Interviewer: The target is a DUF2188 domain-containing protein from Bradyrhizobium: MAGVQYFVTRYKGQWAVSLKDVYSGPYATEQEAIGVAVESAHEQGQAGNDAQVLVQGHDNRFRSEWVYGCDPYPPG

The starting design is a 71-residue minibinder: MSENERMLREFLERQGIFSDAEIDRIMRTFRRFARSEEAAINKYGQAIMLVHNADSSEEAFEAIMRALMQD

Computed backbone of the complex, before any changes:
């Protein structure tokens, strides 16, 4: 499988992490959800997949937050 | 045909709330408006968020169509 994308989204006043149709959460804060997503993306990258984390912003557009092989793990 | 297109279609199918006709319409609109890899990833993420937050399949469908047509 080529690359995977973890989406950190707003969910009913909290946050969720999504990969395809698999969800985890809710998480009380954006940072908690990002941490979970980055951990999962890092595991995928270690397994040989391109992997990244995308986060929902205020305009409902997703920003790239962390990319395996480009950003440090653990994130600073 | 792209990986993002395939993932979006599979996602919509697995939700089990959209008809084949609705999925086909979403996918045609996605192909028309998602003109770059970055746009395709963004619209796929928006579809995920909208399905999770919708109160009905009708709301989800309408919201996804609206989001797909935004630049």
């Amino acid at each position: 499988m080529a690359g995977v994308q973890y989406f950190v989204t707003r969910y009913k006043g909290q946050w969720a992490v999504s990969l395809k149709d698999v969800y985890s959460g809710p998480y009380a804060t954006e940072q908690e959800a990002i941490g979970v997503a980055v951990e999962s993306a890092h595991e995928q990258g270690q397994a040989g997949n391109d992997a990244q984390v995308l986060v929902q912003g205020h305009d409902n557009r997703f920003r790239s937050e962390w990319v395996y092989g480009c950003d440090p793990y653990p994130p600073g | 045909m792209s990986e993002n297109e395939r993932m979006l279609r599979e996602f919509l199918e697995r939700q089990g709330i959209f008809s084949d006709a609705e999925i086909d319409r979403i996918m045609r609109t996605f192909r028309r408006f998602a003109r770059s890899e970055e746009a395709a990833i963004n619209k796929y993420g928006q579809a995920i968020m909208l399905v999770h937050n919708a109160d009905s399949s009708e709301e989800a469908f309408e919201a996804i169509m609206r989001a797909l047509m935004q630049d």

How does it sit?

Designer: Its third helix lies across the target's strands. Binder Ile41, Tyr44 and Ile48 gather around target Phe7, Met49 rests against target Thr9, Gln56 and Asn60, and Asn42, Gln46 and Asn53 hydrogen-bond to the target backbone. From the first helix, Arg14 forms a salt bridge with target Asp21. All structures and binding effects here are computed, not measured.

Interviewer: What does the first step, Asn4Gln in the first helix, do?

Designer: Predicted binding is stronger, so this becomes the parent sequence. Asn4 has no steady contact, while the longer glutamine just brushes target Gln5. Binder Asn53 also loses its hydrogen bond to target Lys12, so the contacts don't readily explain the gain.

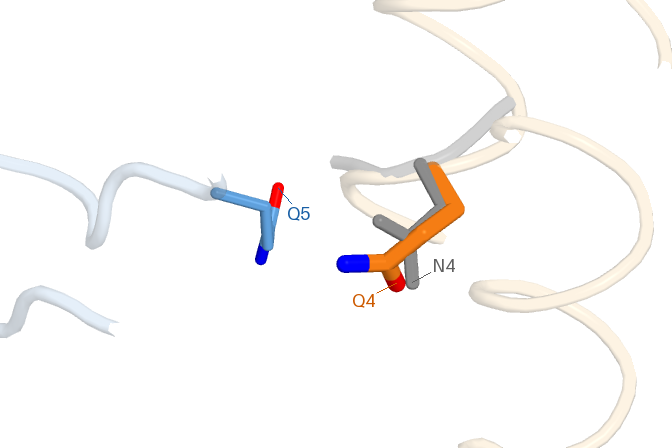
Asn4Gln beside target Gln5, with the old side chain gray, the new one orange and the target's residues blue. Each close-up shows one of several predicted models, with close polar atoms joined by dashes; some don't hold up in repeat predictions, and the text doesn't count them.

Interviewer: And Ala47Val, in the third helix?

Designer: Predicted affinity is about the same, and the parent sequence stays. Neither side chain makes steady contact with the target. Hydrogen bonds appear elsewhere, to target Gln5 and Lys12, without evident benefit.

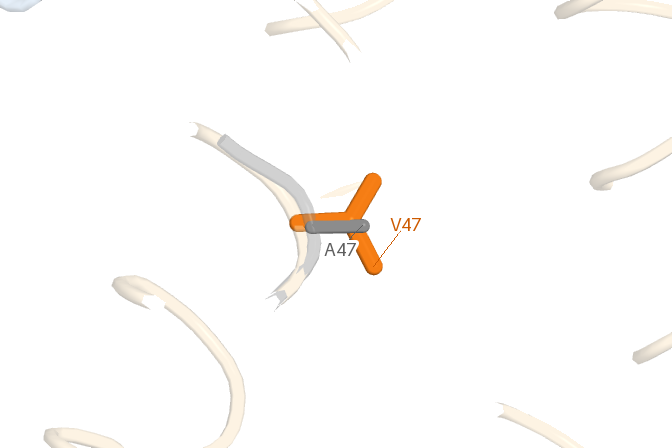
Ala47Val, with no target residue near enough to draw.

Interviewer: What about Asp71Asn, at the binder's tail?

Designer: The predicted effect is neutral, so Asp71 remains. Both residues bond to target Arg61 through their own backbone, which may be why removing the side chain's charge matters little.

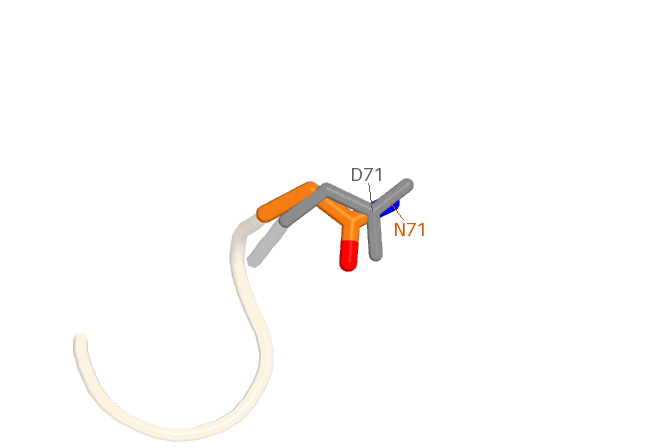
Asp71Asn, with no target residue within drawing range.

Interviewer: How does Tyr44Arg fare, in the third helix?

Designer: It is predicted to bind more tightly and joins the parent sequence. Arginine keeps tyrosine's contact with target Phe7 and adds a hydrogen bond to target Gln5, which also gains contacts from binder Gln4 and Ile41. A long chain with a polar tip plausibly suits this pairing of a ring and an amide.

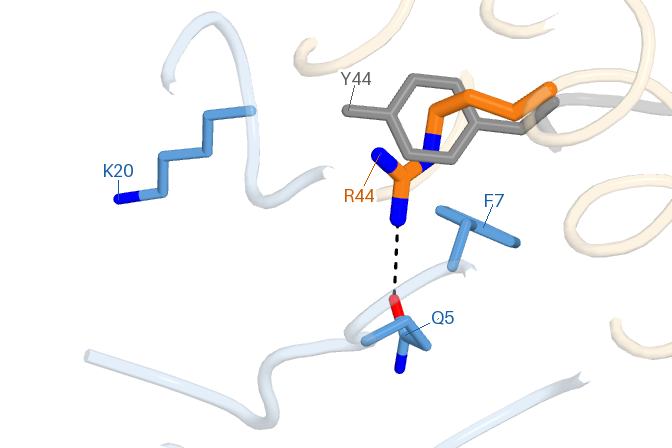
Tyr44Arg with target Gln5, Phe7 and Lys20.

Interviewer: What comes of Ala39Glu, earlier in that helix?

Designer: Predicted binding is essentially unchanged, and the edit is dropped. Alanine has no steady contact, whereas glutamate forms a salt bridge with target Arg61. Binder Asp71 loses its bond to that same arginine, so the two changes may cancel.

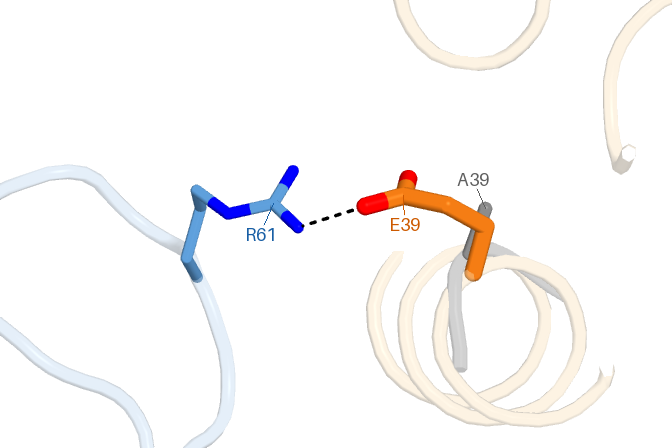
Ala39Glu with target Arg61.

Interviewer: And Asn42Met, a turn along?

Designer: Predicted affinity decreases sharply, so Asn42 stays. Methionine still touches target Phe62 and reaches Leu54, but cannot replace asparagine's hydrogen bond to the Phe62 backbone. That bond appears to be worth more than the extra nonpolar contact.

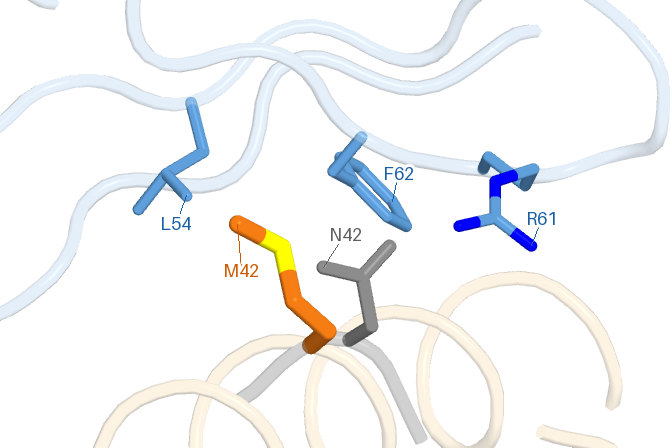
Asn42Met with target Leu54, Arg61 and Phe62.

Interviewer: What does Met49Ile do, further down the helix?

Designer: It is computed to be unfavorable and is not kept. Isoleucine retains target Thr9 and Gln56 and trades Asn60 for Phe62. Meanwhile binder Gln46 loses target Phe62, and binder Asn53 loses target Arg10 and Tyr11. Branching close to the backbone may unsettle these neighbors.

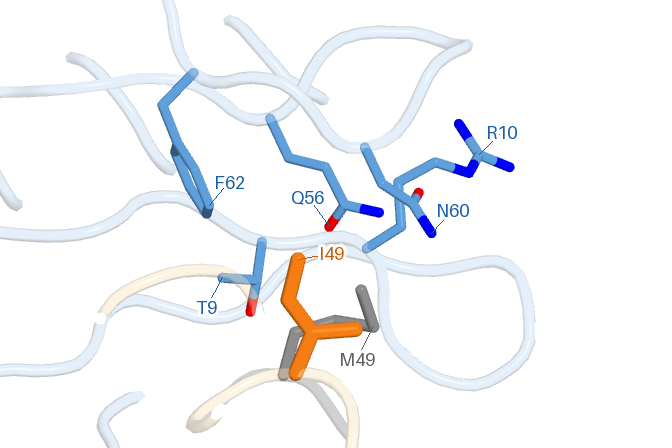
Met49Ile with target Thr9, Arg10, Gln56, Asn60 and Phe62.

Interviewer: How about Met49Ser together with Met69Arg?

Designer: The predicted effect is positive, and both enter the parent sequence. Serine stays against target Thr9, gives up Asn60 and replaces packing against Gln56 with a hydrogen bond. Binder Gln46 now rests against target Asn60 instead of bonding to its backbone. Position 69, in the fourth helix, has no steady contact either way. Serine is thus the likelier contributor, but this step cannot separate the two.

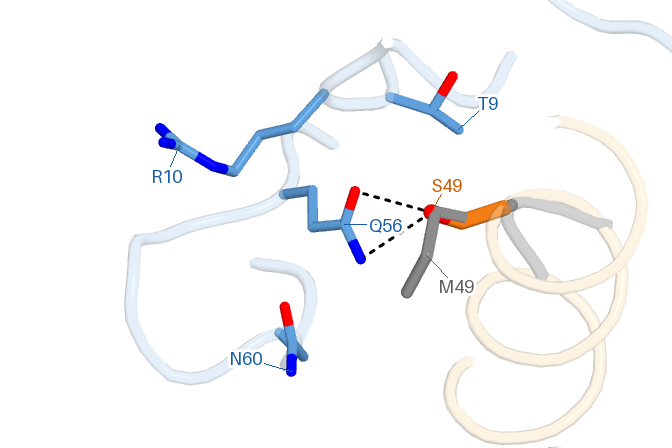
Met49Ser with target Thr9, Arg10, Gln56 and Asn60.

Interviewer: Back in the first helix, what of Arg14Ser?

Designer: Predicted affinity holds roughly level, and Arg14 remains. Serine still touches target Asp21 but loses the salt bridge, suggesting that this charge pair contributes little.

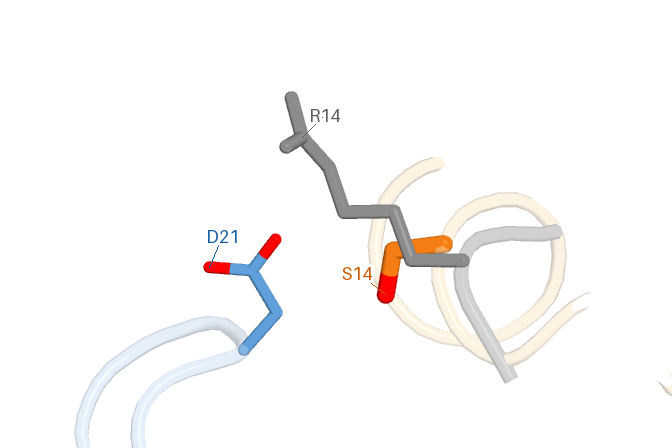
Arg14Ser with target Asp21.

Interviewer: What happens with Arg44Leu and Ser49Tyr together?

Designer: The design is predicted to bind far more weakly, and neither is kept. Leucine holds on to target Phe7 but cannot hydrogen-bond to Gln5. Tyrosine spreads over target Thr9, Arg10 and Gln56 without serine's hydrogen bond. Both edits give up a polar interaction, and either or both could be responsible.

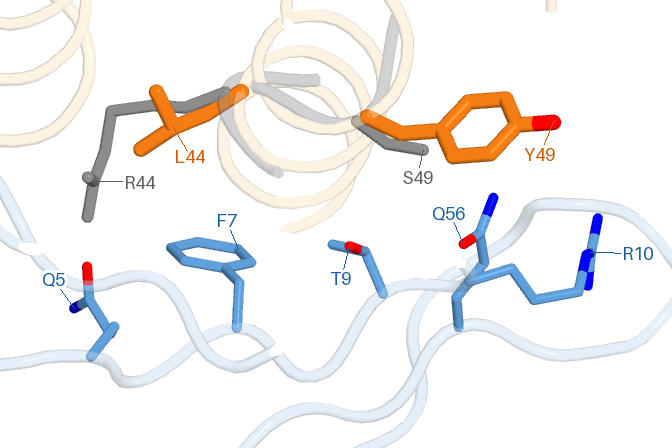
Arg44Leu and Ser49Tyr with target Gln5, Phe7, Thr9, Arg10 and Gln56.

Interviewer: And Gly45Ile, midway along the third helix?

Designer: The predicted effect is strongly negative, so the parent sequence stands. Glycine only grazes target Phe7 and Phe62, and with isoleucine the binder cannot be placed reliably. A side chain that branches so near the helix may fit poorly, though there are no dependable contacts to confirm it.

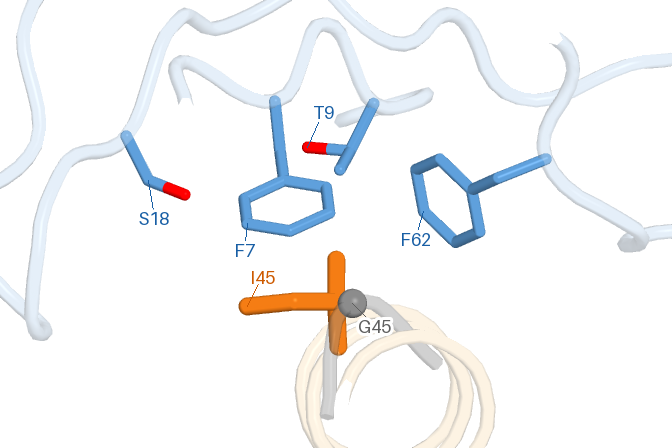
Gly45Ile with target Phe7, Thr9, Ser18 and Phe62.

Interviewer: What does Ile41Arg do, a turn earlier?

Designer: Predicted binding is weaker, and Ile41 stays. Isoleucine lies against target Gln5, Phe7 and Leu54. Arginine loses Phe7, and binder Asn42 stops packing against target Phe62. This largely nonpolar patch seems to prefer a compact hydrophobic residue.

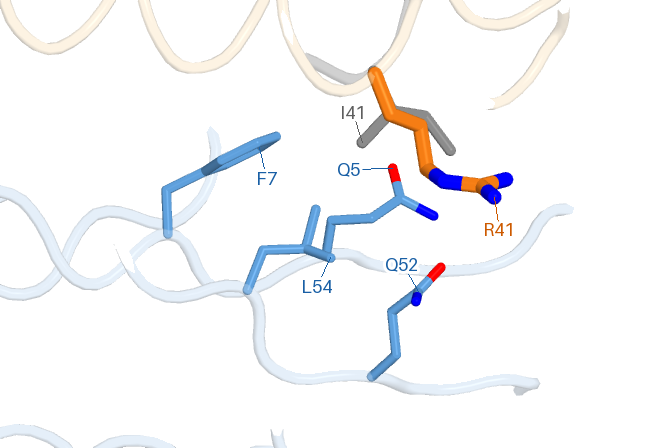
Ile41Arg with target Gln5, Phe7, Gln52 and Leu54.

Interviewer: And Ile41Tyr?

Designer: That is computed to be highly unfavorable and is also dropped. Tyrosine keeps target Leu54 and reaches Met1 but leaves Gln5 and Phe7, while binder Gln46 loses its packing against target Asn60 and Phe62. Both larger replacements forfeit Phe7, which suggests that isoleucine's shape matters.

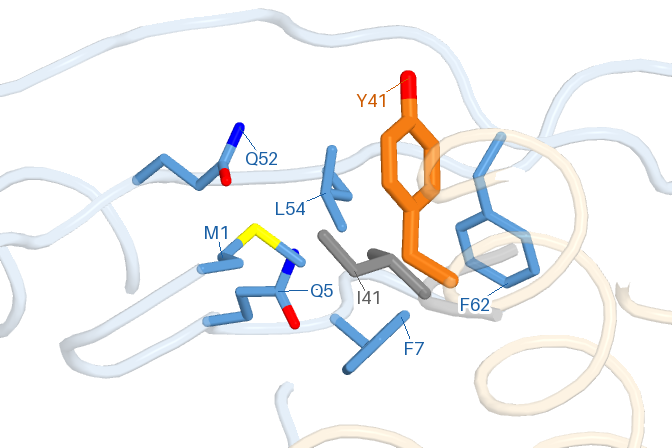
Ile41Tyr with target Met1, Gln5, Phe7, Gln52, Leu54 and Phe62.

Interviewer: How does Gly45Met fare?

Designer: Predicted affinity increases, and the edit enters the parent sequence. Methionine settles against target Phe7 and Phe62, the rings glycine scarcely reaches. Being flexible and unbranched, it may fit where isoleucine cannot. The binder also shifts: its Arg44 takes over from Arg14 in the salt bridge to target Asp21, its Gln46 meets target Arg61, and its Gln4 and Ile41 lose interactions with target Gln5. The gain may reflect this whole rearrangement.

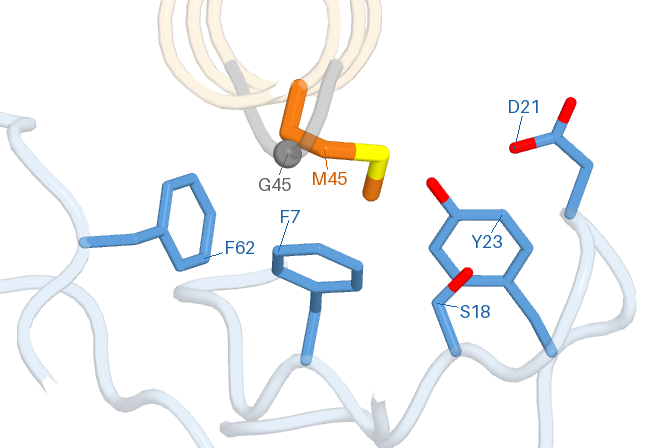
Gly45Met with target Phe7, Ser18, Asp21, Tyr23 and Phe62.

Interviewer: What about Ile48Arg paired with Ser49Tyr?

Designer: Predicted binding is much weaker, so neither carries forward. Ile48 only skims target Asp21 and Tyr23, while arginine makes a salt bridge with the first and a hydrogen bond with the second. However, tyrosine loses serine's bond to target Gln56, binder His52 leaves target Tyr11 and Tyr23, and binder Asn53 loses its bond to target Arg10. Ser49Tyr features in two large losses, making its bulk suspect, but neither step isolates it.

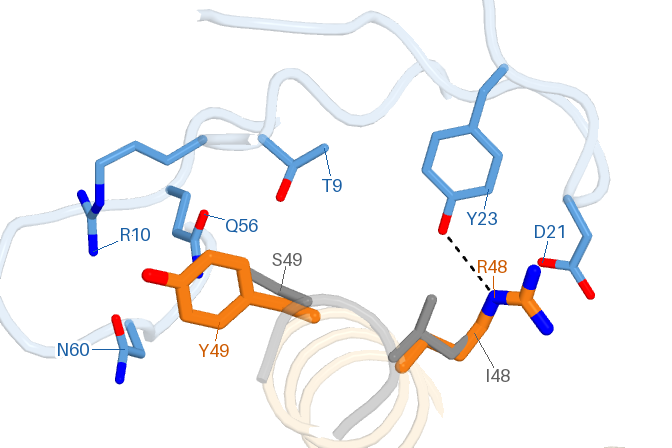
Ile48Arg and Ser49Tyr with target Thr9, Arg10, Asp21, Tyr23, Gln56 and Asn60.

Interviewer: And Asn53Gln, toward the end of that helix?

Designer: Predicted affinity decreases, and Asn53 stays. Asparagine hydrogen-bonds to the backbone of target Arg10 and Lys12, whereas glutamine merely rests against Arg10. Binder His52 also loses target Tyr23. The extra carbon probably carries the amide out of position.

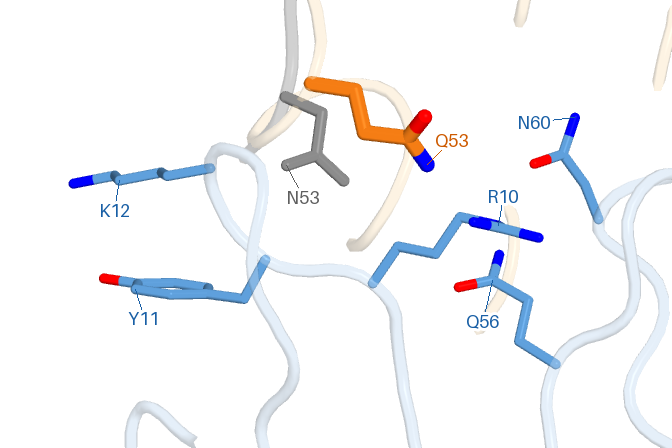
Asn53Gln with target Arg10, Tyr11, Lys12, Gln56 and Asn60.

Interviewer: Which design is best overall?

Designer: The one carrying Asn4Gln, Tyr44Arg, Gly45Met, Met49Ser and Met69Arg: MSEQERMLREFLERQGIFSDAEIDRIMRTFRRFARSEEAAINKRMQAISLVHNADSSEEAFEAIMRALRQD

It is predicted to bind far more tightly than the start, and its interface is modelled with confidence.

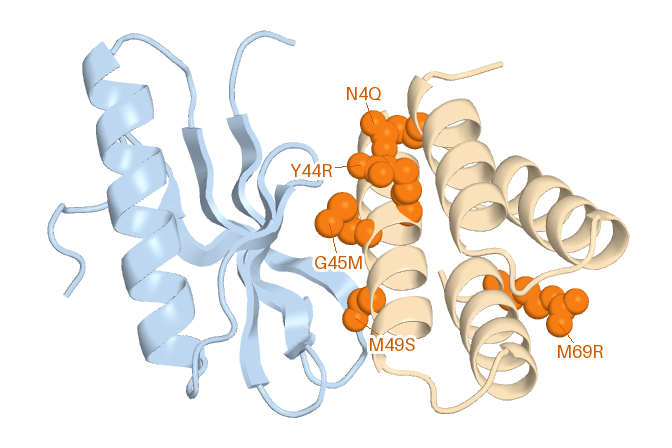
The final complex, with the target pale blue, the binder pale orange and side chains that differ from the start as orange spheres.

Interviewer: So what does this target want from a binder?

Designer: The predictions favor a helix across its strands, with a hydrophobic center flanked by well-placed polar groups. At the center, compact Ile41 covers target Phe7, and flexible Met45 spans Phe7 and Phe62. Asparagines at binder positions 42 and 53 bond to the target backbone. Arg44 supplies a positive charge for target Asp21, and small, polar Ser49 bonds to target Gln56, though its benefit appears only alongside Met69Arg. Binder Gln46 and His52, never edited, add packing against target Asn60 to Phe62 and against Tyr11 and Tyr23, respectively.

The predictions argue against isoleucine at binder positions 45 and 49, arginine or tyrosine at 41, probably tyrosine at 49, and trading the asparagines' backbone hydrogen bonds for packing. Adding a salt bridge at 39 or removing one at 14 makes little predicted difference.